# Fitting a minibinder to a MarR-family regulator

How can a small helical protein hold on to a surface that mixes nonpolar side chains, exposed backbone and charges of both signs? The first call for close packing, the second for well-placed hydrogen bonds, and the third for suitable counter-charges. This site, on a MarR-family DNA-binding transcriptional regulator from Actinomycetes, presents all three. Every structure and outcome here is computed, and no binding has been measured.

Target sequence: MRENVAMSTNQATGSSGGHTTSSPGSVTLGPGPDSELTWLLHRAAQRMHAAVGAAAARHGATLRDHIVLSALDKTQGLTQIELGQALGVDKTTLVAELDRLEKAGLIGRAVDSRDRRARIPFLTPAGDRLRAEIAADATAAEHAAVDVVDPALLGPLKEVLYAIIGSTEDPGSCI

Starting binder: SIDIAEFYRDPKVQRLMDLLALERQLEYLLKHVSSDKDIIERVLEEVREEIREAAEEVYEKFFGR

The two are predicted to dock like this:
Amino acid sequence: MRENVAMSTNQATGSSGGHTTSSPGSVTLGPGPDSELTWLLHRAAQRMHAAVGAAAARHGATLRDHIVLSALDKTQGLTQIELGQALGVDKTTLVAELDRLEKAGLIGRAVDSRDRRARIPFLTPAGDRLRAEIAADATAAEHAAVDVVDPALLGPLKEVLYAIIGSTEDPGSCI
Amino acid sequence: SIDIAEFYRDPKVQRLMDLLALERQLEYLLKHVSSDKDIIERVLEEVREEIREAAEEVYEKFFGR
């Protein structure tokens, strides 16, 4: 149950005793300033993911394409298992994504001869170019999405978010 | 003279730096994989060709006639 209804005004009037009617112009059911922090973070993240996904779509890519290519840019020599753990993506979903990216010429994969089940994806020049182009558009989209925010608040906001995220010992926290 | 901050913000310079980083990643991988080296070597050759092209573009823009 995610309903977090709040009246935007302190209106207590209305004849709800004998029947059920909605007041015209009633408040929206979306999050407000007094909403729980978890709910605010959830809806803010959805907005940011939509902006980044739109940036990826302009280049014929999905958000997952961008996330995987970005992870390969930021890491070195991770196996598919390690990559899945870092991204929080189940093995079947990740393998299918990597197969698609490889068929598109955006990545290569190598097999570790000491463990034939250990495959290591890596970027091709085409994959790296696509990643960089999306990243540039994604950065612009992120800036636009927070443009309504007083710039003086962005620094403190990042400090709060980083404190909530916690230790850098979480291997997936960078993505 | 060249403004250093403007130089590093240039898209051609950024592409060159990206390719150099990719080259280092592939060279690292090549040292740590005992099979499929030919696949990595083929991609590394492509990266090196693109580095030459990108370096020429940077040179022409900032140091060329």

The binder has 65 residues, so every higher residue number belongs to the target. Each variant is made from, and compared with, the best design so far, called the reference. Its mutations are carried forward only if it becomes the new reference.

## The surface around F122 and P125

What does V43Y do? V43, in binder helix 3, packs against the target's F122 and T124. The variant ranks far higher and becomes the reference. Tyrosine keeps those contacts and reaches P125, suggesting that its ring covers more of this surface, though contacts also shift elsewhere.

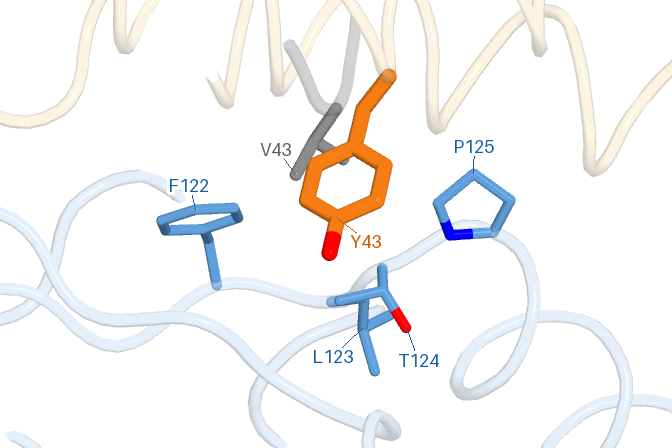
V43Y beside target F122, L123, T124 and P125, with the old side chain gray, the new one orange and target residues blue. Each close-up shows one of several predicted models, with close polar atoms joined by dashes; some don't hold up in repeat predictions, and the text doesn't count them.

How does L29F fare? L29, in helix 2, rests on target F122. The calculation strongly disfavors the mutation. No reliable pose emerges, so the idea that the rigid ring crowds this spot remains a guess.

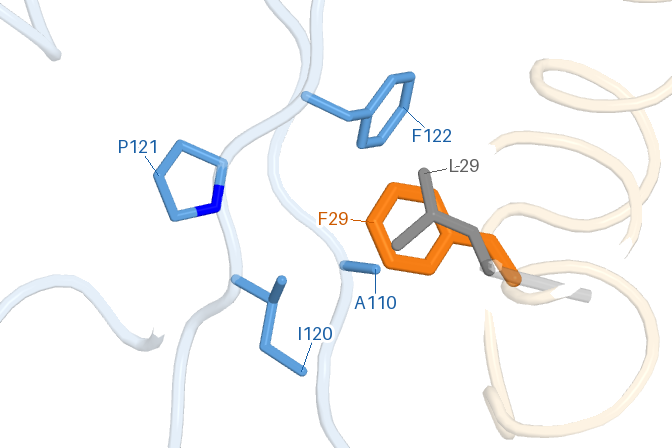
L29F with target A110, I120, P121 and F122.

What happens with E46M/V47A? Both helix 3 residues pack against P125, and E46 forms a salt bridge with R129. This variant ranks much lower. Methionine and alanine only graze P125, and the bridge is gone; either loss could contribute.

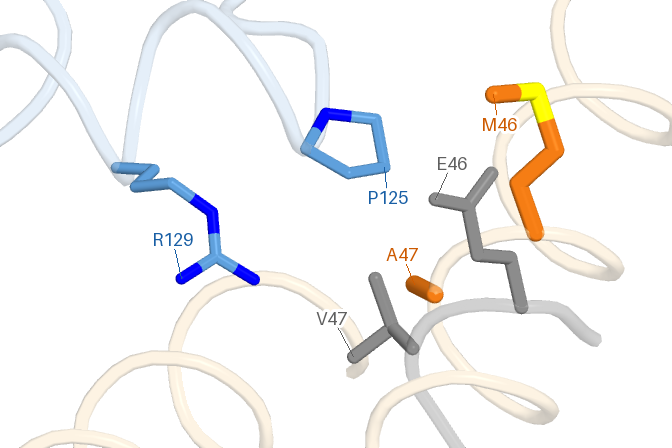
E46M/V47A near target P125 and R129.

What about D18N/L26Y in helix 2? D18 pairs with target R131, while L26 lies against F122. The calculation favors the pair, making it the new reference. N18 merely brushes D128, R131 and A132, while Y26 hydrogen-bonds to the L123 backbone. That bond may help, but neither mutation is tested alone.

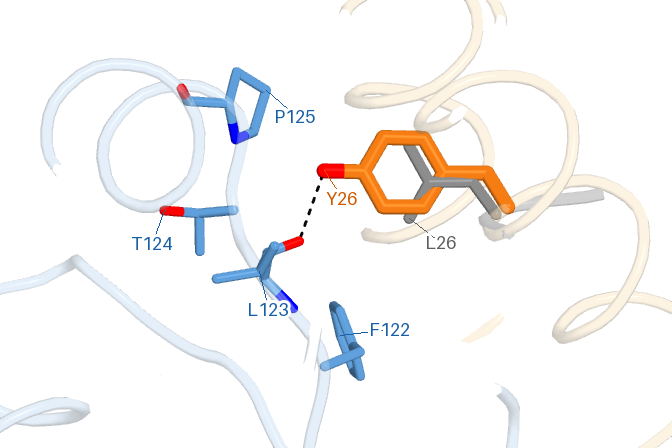
L26Y alongside target F122, L123, T124 and P125.

## Helix 2 and the adjoining loop

Where does Y28F/L29P land? Y28 covers the target's Q76 and G77, and L29 contacts F122. It lands far below the reference. F28 retains the packing, but P29 has no lasting contact, and binder S34 loses its backbone bond to V111. Proline lacks a backbone NH and may distort the helix.

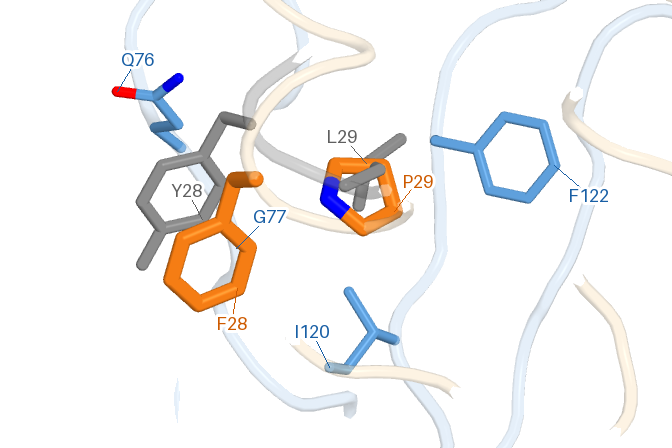
Y28F/L29P with target Q76, G77, I120 and F122.

What is the effect of N18P/Y28Q? N18 lightly touches D128, R131 and A132, while Y28 packs against Q76 and G77. The variant is disfavored. P18 stays at the margin and Q28 only skims Q76, so lost ring packing and a strained helix are both plausible causes.

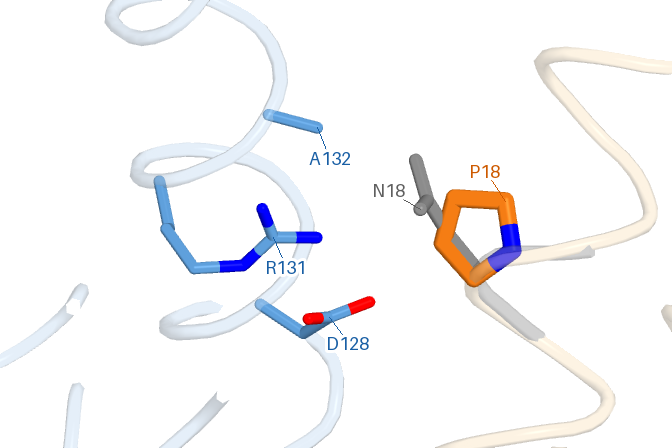
N18P near target D128, R131 and A132.

How does V33A compare? V33, in the loop between helices 2 and 3, sits against target A110. Alanine ranks lower. It makes only glancing contact with A110, V111 and S113, probably because a methyl group fills the space less well. Binder Q25 also trades its backbone partner D73 for L123.

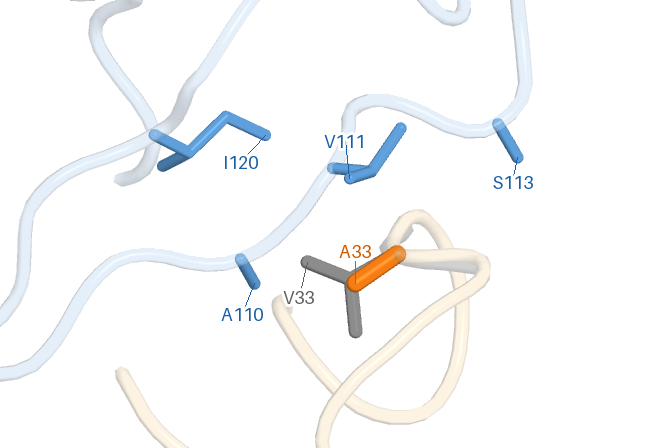
V33A with target A110, V111, S113 and I120.

What follows from Y26S/S34V? Y26 bonds to the L123 backbone; loop residue S34 pairs backbone to backbone with V111 and packs against S113. The calculation strongly disfavors this combination. V34 keeps those contacts and adds packing on V111, but S26 makes no steady contact. Serine is probably too short, though valine may share responsibility.

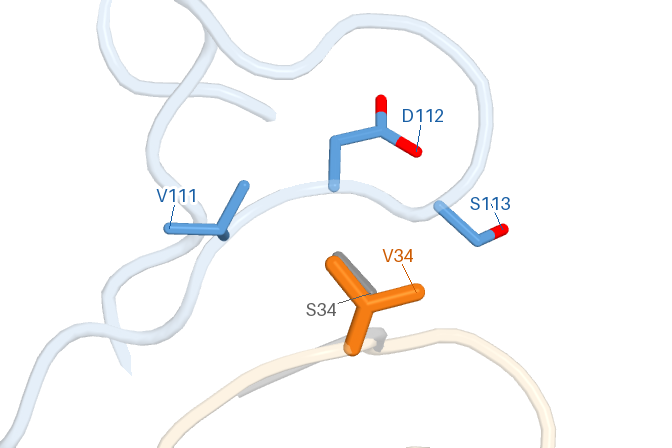
S34V beside target V111, D112 and S113.

And L22F/Y26S? L22, in helix 2, leans on D128, and Y26 bonds to the L123 backbone. The result ranks below the reference. F22 spreads across L123, T124, P125 and D128, while S26 again loses touch. The added packing apparently does not offset the other changes.

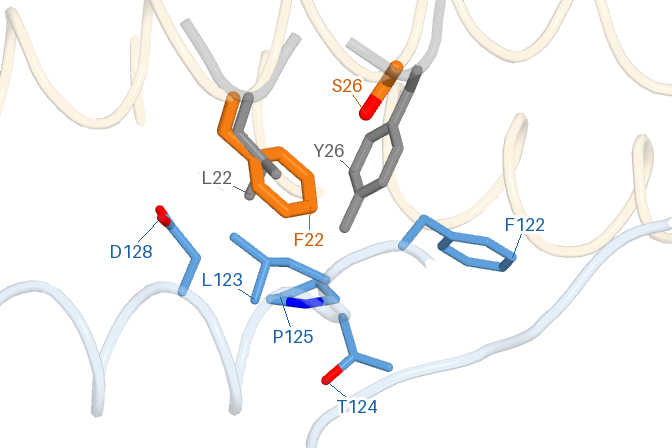
L22F/Y26S with target F122, L123, T124, P125 and D128.

## Helix 3 opposite P125

What does Y43I do? Y43 spans the target's F122, T124 and P125. Isoleucine ranks far lower and yields no dependable pose. Like the original valine, it branches close to the backbone, a shape that may suit this spot poorly.

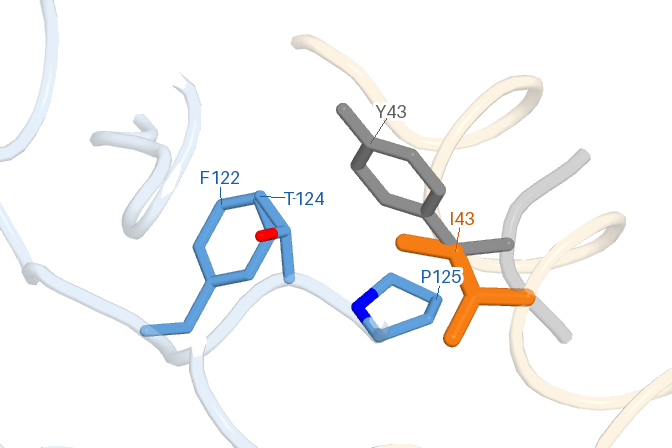
Y43I with target F122, T124 and P125.

How about N18I/Y43E? N18 grazes D128, R131 and A132, while Y43 lies over F122, T124 and P125. The variant is heavily disfavored. With no trustworthy pose, contacts cannot explain why, although placing a carboxylate against a largely nonpolar patch could be costly.

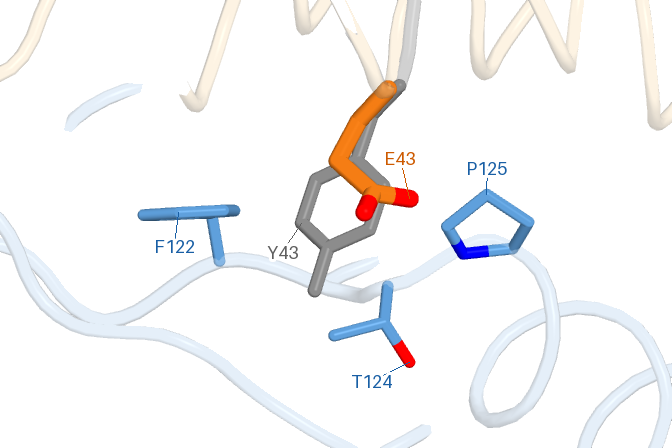
Y43E laid onto the reference's pose, with target F122, T124 and P125.

What comes of Y43N/E50Q? Y43 packs over the same patch, and E50, further along helix 3, forms a salt bridge with R129. The ranking is about unchanged, and the reference stays. N43 packs only against P125, and Q50 scarcely meets R129. The contacts do not explain this tolerance, but it shows that neither the ring nor this bridge is indispensable in the model.

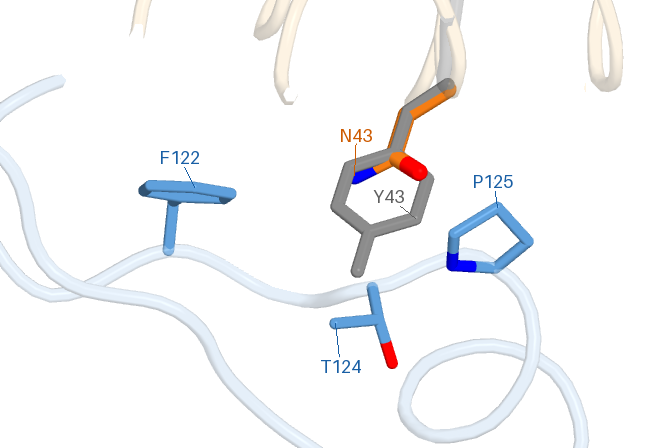
Y43N near target F122, T124 and P125.

## Along helix 2, between S113 and D128

How does Y28A/V33Q fare? Y28 rests on Q76 and G77, and V33 on A110. The variant falls far in the ranking. A28 loses contact, while Q33 keeps A110 and bonds to the V111 backbone. Binder H32 and S34 lose their backbone pairing with S113 and V111, suggesting that the loop has shifted.

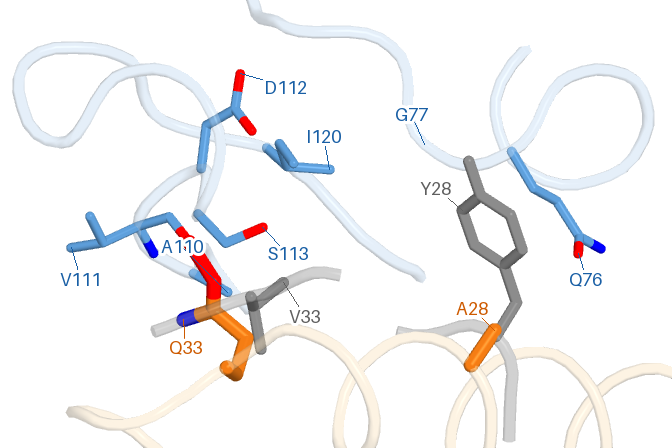
Y28A/V33Q with target Q76, G77, A110, V111, D112, S113 and I120.

What happens with L22Y/L29I? These leucines pack against D128 and F122, respectively. The calculation strongly disfavors replacing them this way. Y22 adds hydrogen bonds to the L123 and T124 backbone, I29 still meets F122, and binder Q25 loses its bond to L72. The contacts give no clear explanation, though extra bulk or altered branching could disturb the fit.

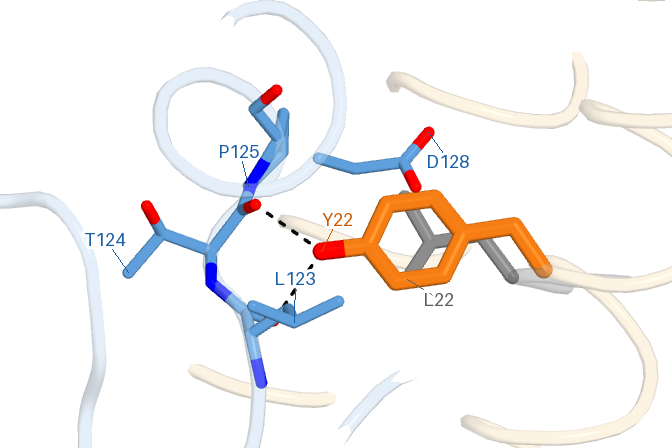
L22Y beside target L123, T124, P125 and D128.

Where does Y26F/V33I rank? Y26 hydrogen-bonds to the L123 backbone, and V33 contacts A110. It ranks lower. I33 keeps A110, while F26 packs against F122 and P125 but has no hydroxyl to bond with. Binder Q25 turns from L72 and D73 to L123. The hydroxyl may matter, though its removal is not isolated.

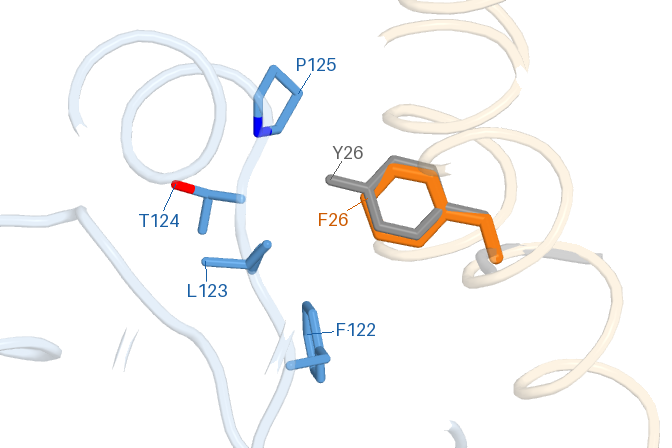
Y26F with target F122, L123, T124 and P125.

What about R24Y/H32F? In helix 2, R24 just reaches Q76, and H32 bonds to S113 through its backbone. This pair ranks much lower. Y24 packs against Q76, and F32 keeps the bonds while adding R114 and I120. These gains leave the drop unexplained.

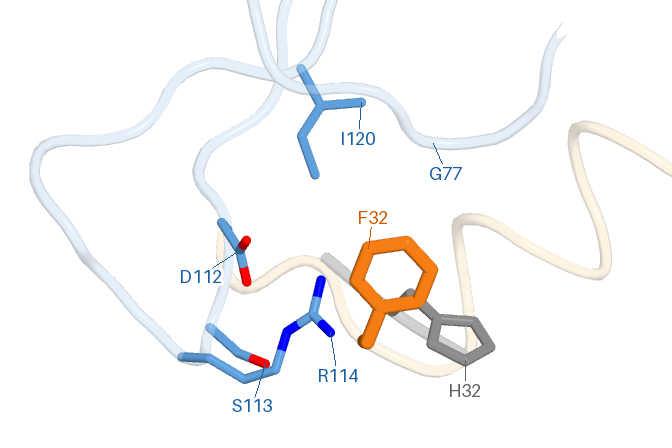
H32F with target G77, D112, S113, R114 and I120.

What is the effect of Y28H? Y28 lies across Q76 and G77. The calculation is roughly indifferent, so tyrosine stays. Histidine packs against Q76 alone, suggesting that a smaller ring can do much the same job.

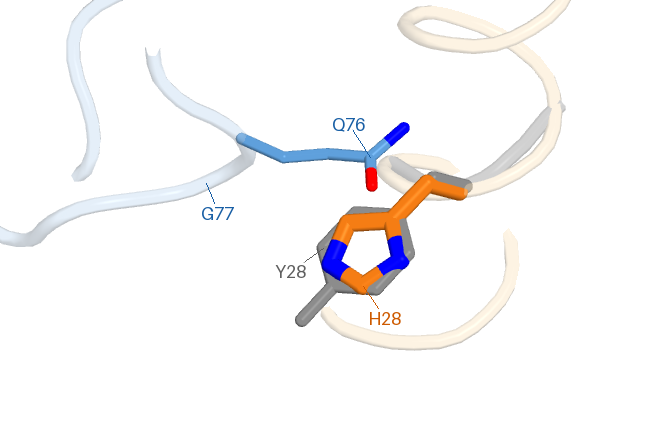
Y28H beside target Q76 and G77.

How does N18R/A21N compare? In helix 2, N18 brushes D128, R131 and A132, and A21 has no stable contact. The variant ranks higher and becomes the reference. R18 packs against D128 and forms a salt bridge with it, despite the nearby positive R131. N21 hydrogen-bonds to both the backbone and side chain of D73. Either or both may supply the gain.

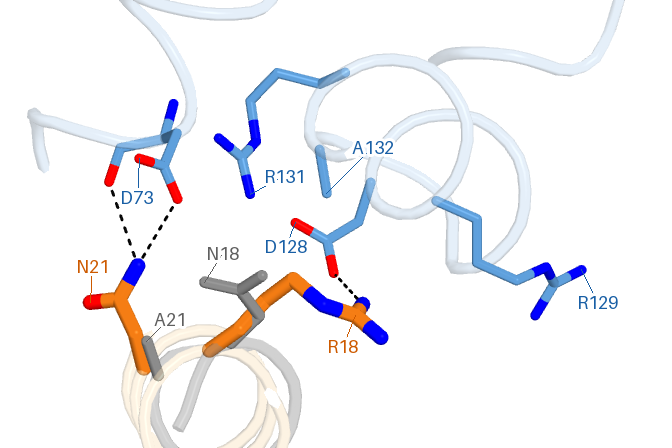
N18R/A21N with target D73, D128, R129, R131 and A132.

## What this target asks of a binder

That last variant is the best overall. It carries D18R/A21N/L26Y/V43Y relative to the start, ranks far above it, and has a confidently predicted interface.

Final binder: SIDIAEFYRDPKVQRLMRLLNLERQYEYLLKHVSSDKDIIERYLEEVREEIREAAEEVYEKFFGR

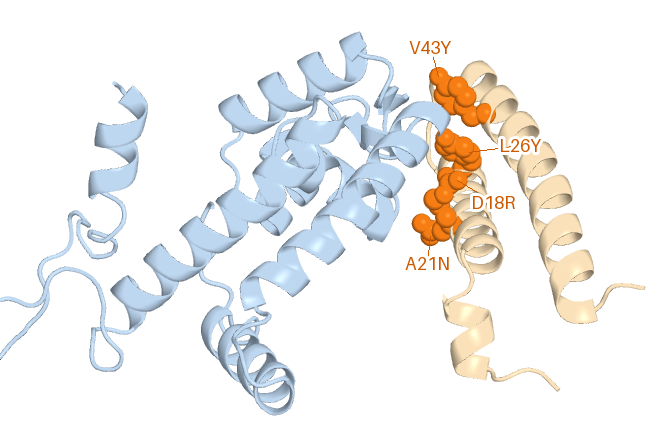
The final complex, with the target pale blue, the binder pale orange and side chains that differ from the start as orange spheres.

The predictions favor covering the target's F122–P125 stretch with binder L29, I40 and Y43. Tyrosine at 43 gives the clearest single gain, although asparagine is tolerated alongside E50Q. Loop position 33 suits valine against A110, and position 28 suits a ring, tyrosine or histidine, against Q76.

Around this packing, the favored design offers polar partners to exposed backbone: N21 and Q25 near D73, Y26 at L123, and the main chain of H32 and S34 at S113 and V111. R18 meets D128, while E46 and E50 face R129, with E50 apparently less important. Support for most of these choices comes from modelled contacts or paired mutations, so their separate contributions are uncertain.

The single mutations to avoid are L29F, V33A and Y43I. Paired mutations also caution against proline in helix 2, serine at 26, glutamate at 43, aromatic rings at 22, and trimming away contact with P125 at 46 and 47. Added contacts alone do not ensure better predicted binding at this site.